# Side-chain swaps in a minibinder against UPF0235 protein HGMM_F27H04C03

The target was UPF0235 protein HGMM_F27H04C03, from Bacteria candidate phyla.

Target sequence: MYTVHAMLREDAEGVVLTVRVKPRARRNSIIGMRNDALLVEVTAPPEQNKANDAVIALLAEALNISKSRVELLSGQTHRDKRLRIWGLTPSQCWERLQVVLGQRP

Starting binder: DLIYLILFLIYRRLARIYVRPFLYYDNRKDAVQAEGRDPALAARLRARADYYFDFYKFYAKRRRAAERRLFQ

Folding the sequences together gives this model.
């Protein structure tokens, strides 16, 4: 039995991931997890398309999937965003995110 | 509504047809990428997986839409 992190919720087409954006950072990066959300820093303000594009690009790279498999569901102008990851299981998403975060088991 | 049932079944079948080659090429892309010896092959496999994924996504979304209308 595998425990799936609460930030990862499975639906019919993939996995829904909750992201909290820290704007106006020095670089775009995935920095950690807190309160059932993936913490992502971006250089752009959170209300701009550049911030959304950066989050999508970071997730696609971290998960080793194309950007088209990352779909913004909500939070287009907010720091709290929900995204769907197409074609991965919660376990696959968790494992790949842990590699990027350098997390232990 | 018979028409929405027919559309649901058609789109469900098409989505199932396209998801298989998508997963096949995506899994191969991951394996080649993990070996690290042929980045050009990994890129070609990714592009092929993406091609099938676009069809899968198109039909999966239409299946969901038809399903919603069937229950209204």
């Amino acid at each position: 039995m595998y425990t799936v992190h609460a930030m990862l919720r499975e639906d019919a087409e993939g996995v829904v991931l909750t992201v909290r954006v820290k704007p106006r950072a020095r670089r775009n990066s995935i920095i950690g997890m807190r309160n059932d959300a993936l913490l992502v820093e971006v250089t752009a303000p959170p209300e701009q398309n550049k911030a959304n594009d950066a989050v999508i690009a970071l997730l696609a790279e971290a998960l080793n999937i194309s950007k088209s498999r990352v779909e913004l569901l909500s939070g287009q102008t907010h720091r709290d965003k929900r995204l769907r990851i197409w074609g991965l299981t919660p376990s696959q998403c968790w494992e790949r995110l842990q590699v990027v975060l350098g997390q232990r088991p | 509504d018979l028409i929405y049932l027919i559309l649901f079944l058609i789109y469900r079948r098409l989505a199932r047809i396209y998801v298989r080659p998508f997963l096949y090429y995506d899994n191969r892309k991951d394996a080649v990428q993990a070996e690290g010896r042929d980045p050009a092959l990994a890129a070609r496999l990714r592009a092929r997986a993406d091609y099938y994924f676009d069809f899968y996504k198109f039909y999966a979304k239409r299946r969901r839409a038809a399903e919603r209308r069937l229950f209204q």

All structures and effects on binding described here were computed, and none was measured.

## 1. L to Y at position 23

When L to Y at position 23 was applied to the binder, predicted binding went up sharply. In the binder's first helix, L23 had only grazed target G87, whereas the tyrosine packed against it. Glycine has no side chain, so a flat ring can lie close to its backbone, which probably explained the gain. This mutant became the best design so far.

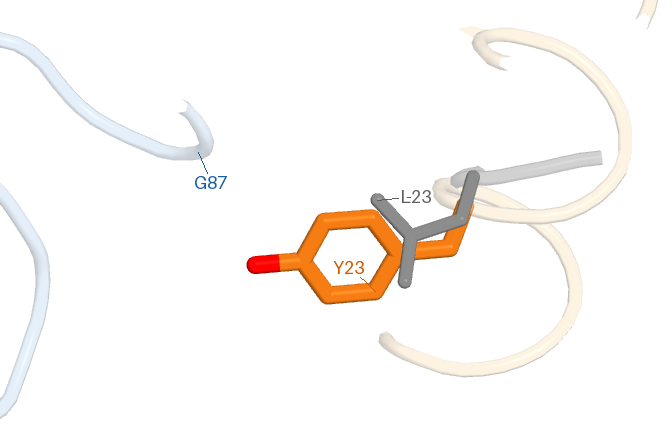
L to Y at position 23 beside target G87, with the old side chain in gray, the new one in orange and the target in blue. Here and below, any dashes link polar atoms that lie close in one sampled model; the text goes by what most predictions agree on, which may be fewer bonds.

## 2. R to N at position 46

Carrying R to N at position 46, the binder was predicted to bind far more weakly than the best design so far. R46, in the second helix, had hydrogen-bonded to target N64, and the mutant had no reliable docking position. Asparagine can form hydrogen bonds too, but it may have been too short to reach. R46 stayed.

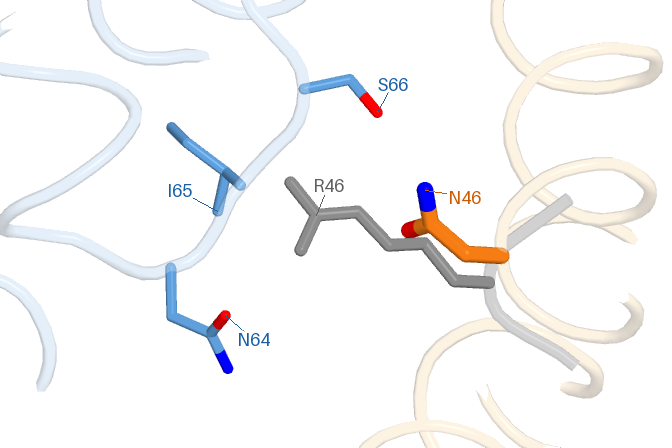
R to N at position 46, with target N64, I65 and S66.

## 3. K to A at position 57

Introduced into this binder, K to A at position 57 was a large setback for predicted binding. This second-helix lysine had done two jobs, hydrogen-bonding to the backbone of target S68 and packing against target W86. Alanine has neither the amine nor the long carbon chain, which likely explained why no convincing complex emerged. The swap was dropped.

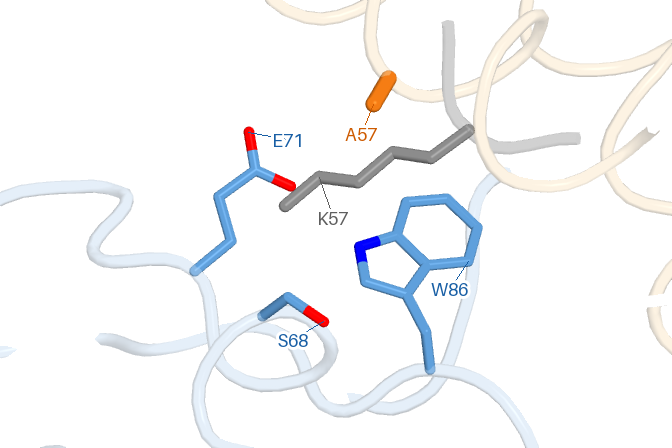
K to A at position 57, with target S68, E71 and W86.

## 4. F to V at position 53

The modelled interaction of the mutant with F to V at position 53 lost much of its strength against the best design so far. From the second helix, F53 had rested on target S68, R69 and W86, and with valine the binder could not be placed reliably. Valine is hydrophobic but presumably too small to span that patch. F53 was retained.

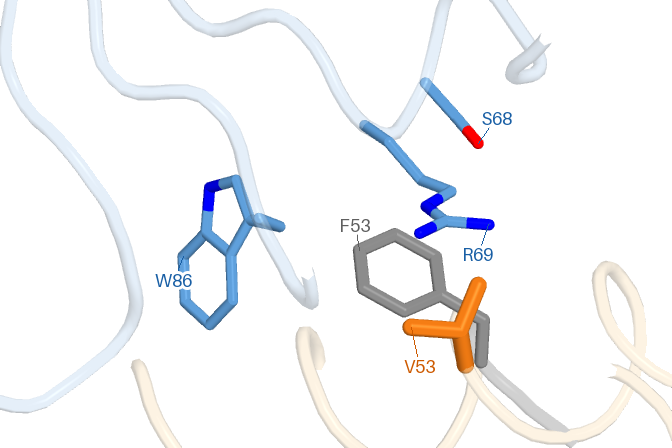
F to V at position 53, laid onto the earlier design's pose, with target S68, R69 and W86.

## 5. K to R at position 29

As a variant of the best design so far, K to R at position 29 was predicted to be a stronger binder. Both side chains, on the first helix, hydrogen-bonded to the backbone of target N64. Arginine may have offered better geometry for that bond, but it also brought its positive charge near target R69 and R96, so the contacts did not clearly explain the gain. The swap was carried forward alongside Y23.

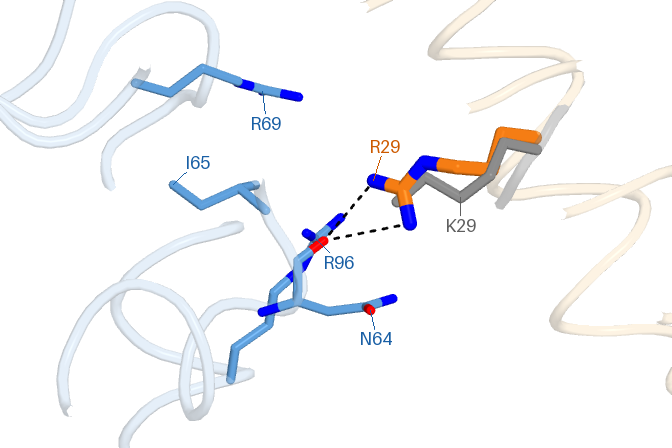
K to R at position 29, with target N64, I65, R69 and R96.

## 6. F to H at position 58

With F to H at position 58 applied, predicted binding stayed about flat. Neither residue at this second-helix position touched the target consistently, so a more polar ring probably had little to disturb at the interface. The swap was not adopted.

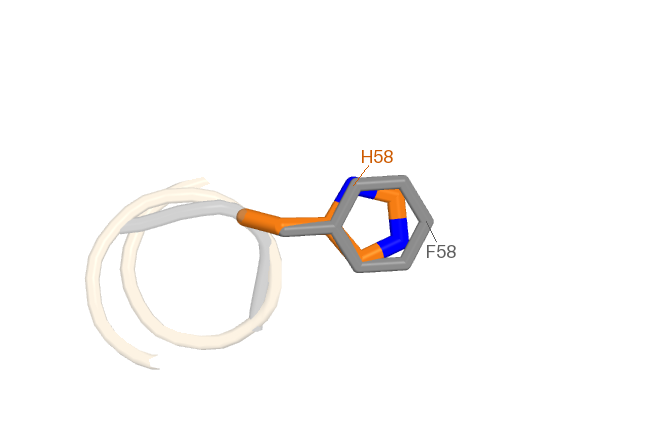
F to H at position 58, with no target residue close enough to draw.

## 7. K to Y at position 57

Carrying K to Y at position 57, the binder was badly impaired in computed binding. As with alanine, no credible complex formed. Tyrosine offers both a packing surface and a hydrogen-bond donor, but its rigid ring apparently could not copy the way lysine lay along target W86 while reaching the S68 backbone. K57 stayed.

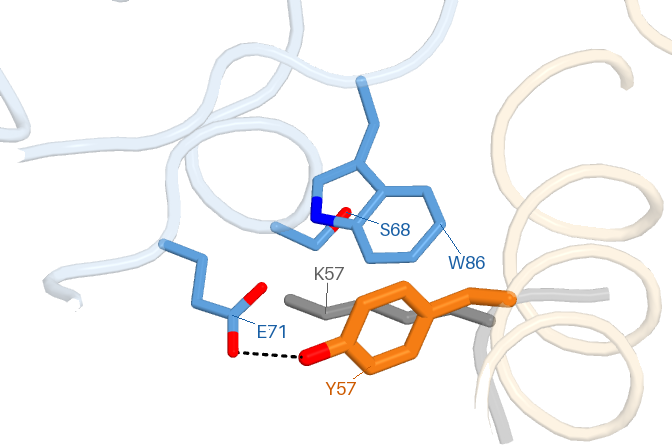
K to Y at position 57, with target S68, E71 and W86.

## 8. R to Y at position 64

Introduced into the binder's second helix, R to Y at position 64 was a major setback for predicted binding. Binder R64 had formed a salt bridge with target E13, despite sitting near the like-charged target R84. Tyrosine removed that possible repulsion but merely packed on E13, suggesting that the salt bridge was worth much more than the repulsion cost. The swap was discarded.

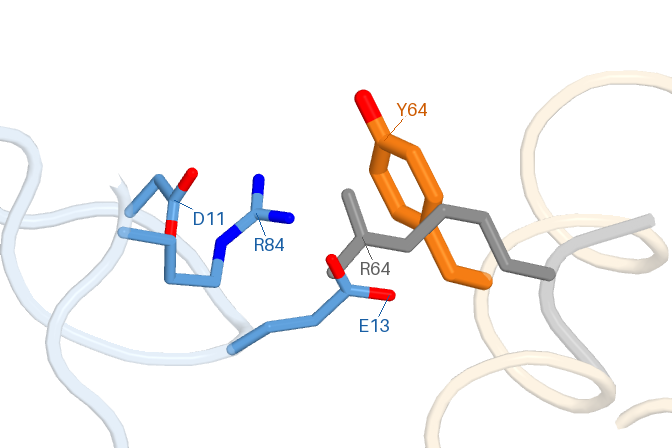
R to Y at position 64, with target D11, E13 and R84.

## 9. F to Q at position 53

The predicted interaction of the mutant with F to Q at position 53 was far weaker than that of the best design so far, and its placement on the target was uncertain. Glutamine reaches farther than valine, but it is polar and flexible, and probably could not replace a broad ring against target S68, R69 and W86. F53 remained.

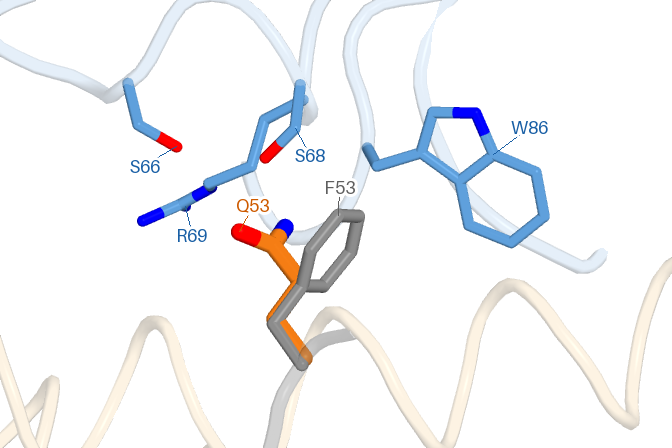
F to Q at position 53, laid onto the earlier design's pose, with target S66, S68, R69 and W86.

## 10. R to Y at position 46

As a variant of the best design so far, R to Y at position 46 was a weaker binder in the prediction. By this point, binder R46 hydrogen-bonded to target N64 and the I65 backbone, and also packed on I65. Tyrosine moved to target S66, packing on it and hydrogen-bonding to its backbone. It did less harm than asparagine had, perhaps because it could still reach this loop, but R46 was kept.

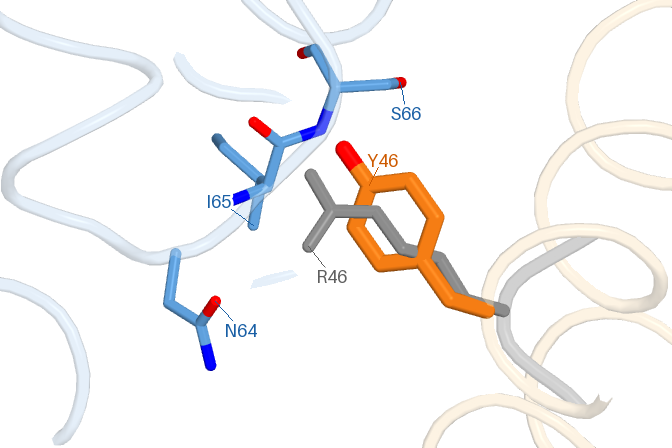
R to Y at position 46, with target N64, I65 and S66.

## 11. K to T at position 57

When K to T at position 57 was applied, predicted binding fell steeply, and the binder had no dependable placement. Threonine's hydroxyl sits close to its own helix, probably too far from the target S68 backbone, and its short side chain offers target W86 little surface. The lysine was retained.

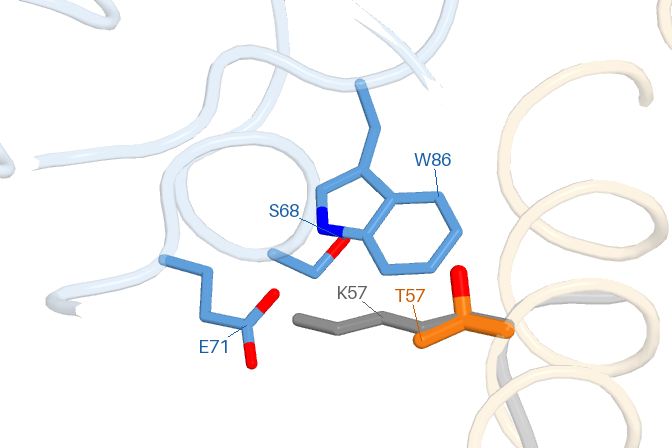
K to T at position 57, laid onto the earlier design's pose, with target S68, E71 and W86.

## 12. F to I at position 53

Carrying F to I at position 53, the binder was expected to bind much more weakly, again without a trustworthy docked structure. Isoleucine is larger than valine and strongly hydrophobic, so oiliness alone seemed insufficient. Target R69 and W86 both have flat groups that suit an aromatic partner. The swap was dropped.

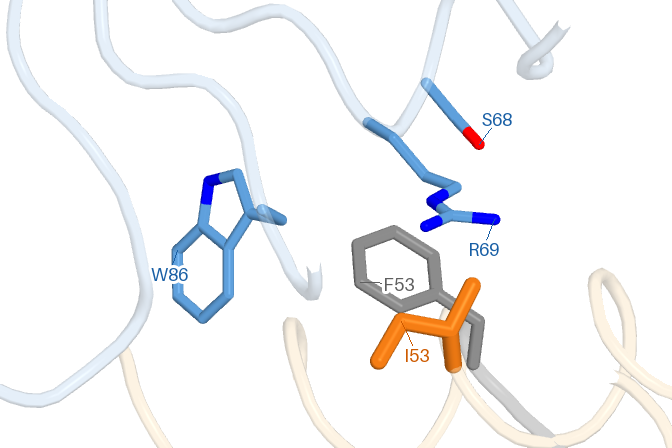
F to I at position 53, laid onto the earlier design's pose, with target S68, R69 and W86.

## 13. K to R at position 61

Introduced into the second helix, K to R at position 61 was a setback for predicted binding. Both residues formed a salt bridge with target E71 and packed on target W86, so the contacts did not account for the loss. The same conservative swap had helped at binder position 29, but here lysine stayed.

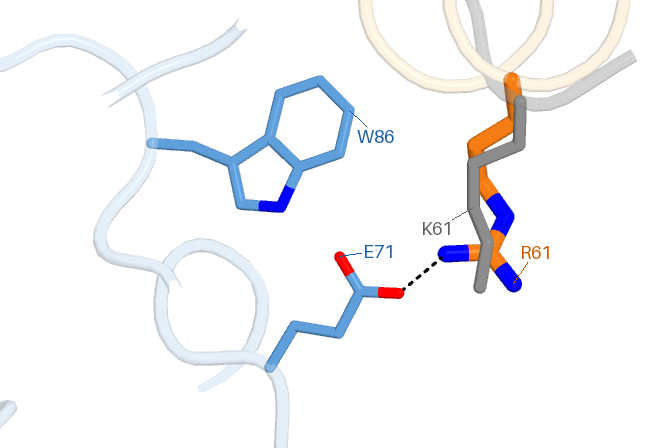
K to R at position 61, with target E71 and W86.

## 14. F to T at position 53

The computed interaction of the mutant with F to T at position 53 fell far below that of the best design so far, with no reliable binding arrangement. Threonine is small and partly polar. Like valine, glutamine and isoleucine, it lacks the ring that seemed necessary to cover target S68, R69 and W86. F53 was kept.

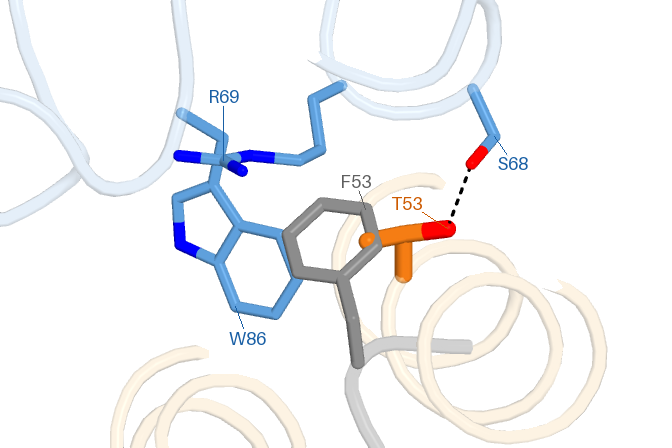
F to T at position 53, with target S68, R69 and W86.

## 15. D to R at position 26

As a variant of the best design so far, D to R at position 26 was predicted to be a much weaker binder. D26, in the first helix, had formed a salt bridge with target R69, and the mutant could not be docked convincingly. Reversing the charge likely turned an attraction into a repulsion while adding bulk. D26 stayed.

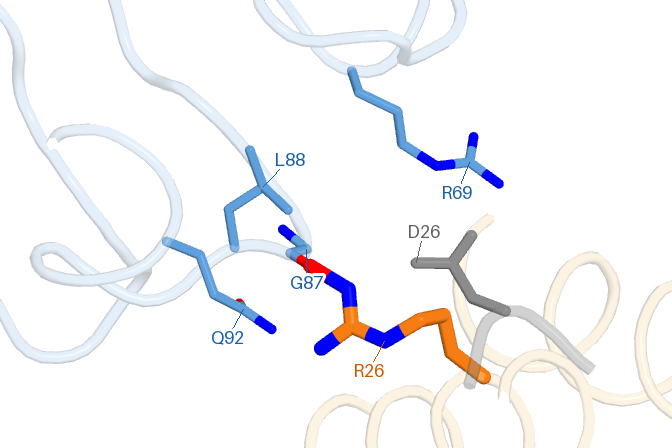
D to R at position 26, with target R69, G87, L88 and Q92.

## 16. V to G at position 19

When V to G at position 19 was applied, predicted binding went up. Neither residue at this first-helix position made lasting contact with the target, so the contacts did not explain the result. Glycine may have let the helix settle differently, though that was only a guess. The swap joined Y23 and R29 in the best design so far.

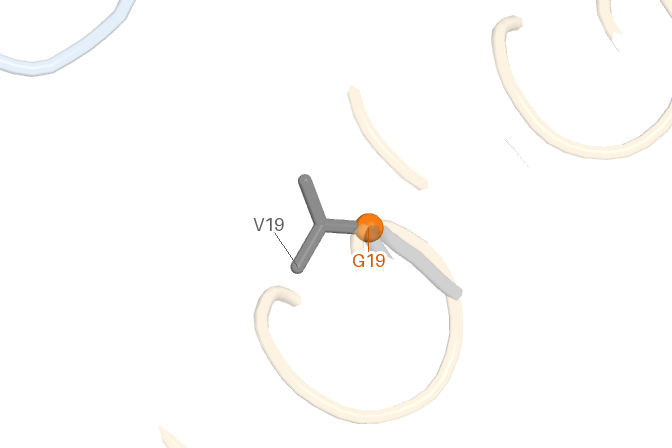
V to G at position 19, with no target residue close enough to draw.

## 17. Y to F at position 52

Carrying Y to F at position 52, the binder was essentially unchanged in predicted binding. Although next to binder F53 in the second helix, neither ring engaged the target steadily, so the lost hydroxyl presumably mattered little. Y52 was left in place.

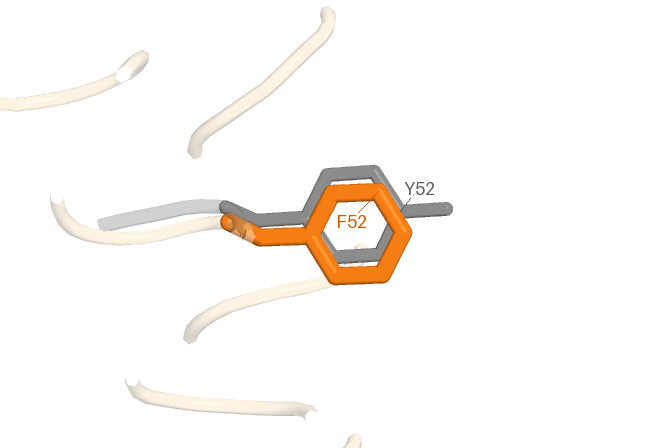
Y to F at position 52, with no target residue close enough to draw.

## 18. D to H at position 1

Introduced at the binder's N-terminus, D to H at position 1 was a roughly neutral change for predicted binding. Neither residue in this loop held a contact with the target, which probably explained why losing the negative charge made little difference. The swap was not kept.

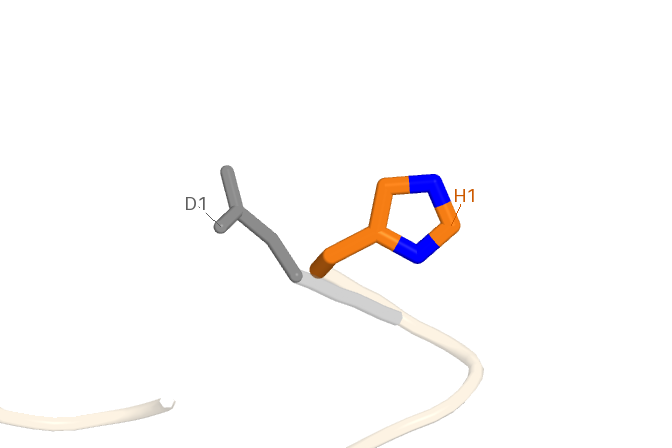
D to H at position 1, with no target residue close enough to draw.

## What this target wants from a binder

The best design overall combined V to G at position 19, L to Y at position 23 and K to R at position 29. It was predicted to bind far better than the starting binder, with a confidently modelled interface.

Final binder: DLIYLILFLIYRRLARIYGRPFYYYDNRRDAVQAEGRDPALAARLRARADYYFDFYKFYAKRRRAAERRLFQ

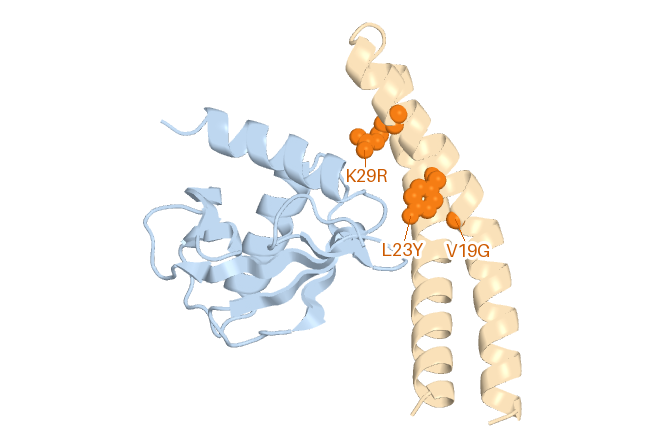
The final complex, with the target in pale blue, the binder in pale orange and the side chains that differ from the start as orange spheres.

Around target W86, the predictions favored an aromatic ring at binder position 53 and lysines at 57 and 61, whose long chains packed on the tryptophan while their tips reached the target's S68 backbone and E71. Binder Y56 and A60 also packed there, but were not varied. Over target G87, tyrosine was preferred to leucine at binder position 23, next to binder F22.

On the polar surface, the predictions favored arginines at binder positions 29 and 46 to hydrogen-bond with the target's N64 loop, aspartate at 26 opposite target R69, and arginine at 64 opposite target E13. Binder D30, Q33 and R63 added untested contacts with target R96, N64 and E13, respectively. Glycine at binder position 19 was favored for reasons that remained unclear, while the swaps at 1, 52 and 58 made little difference.

The predictions argued against non-aromatic residues at binder position 53, short or rigid replacements at 46 and 57, and neutralizing or reversing the charges at 64 and 26. Even keeping the charge was no guarantee, as arginine at 61 showed.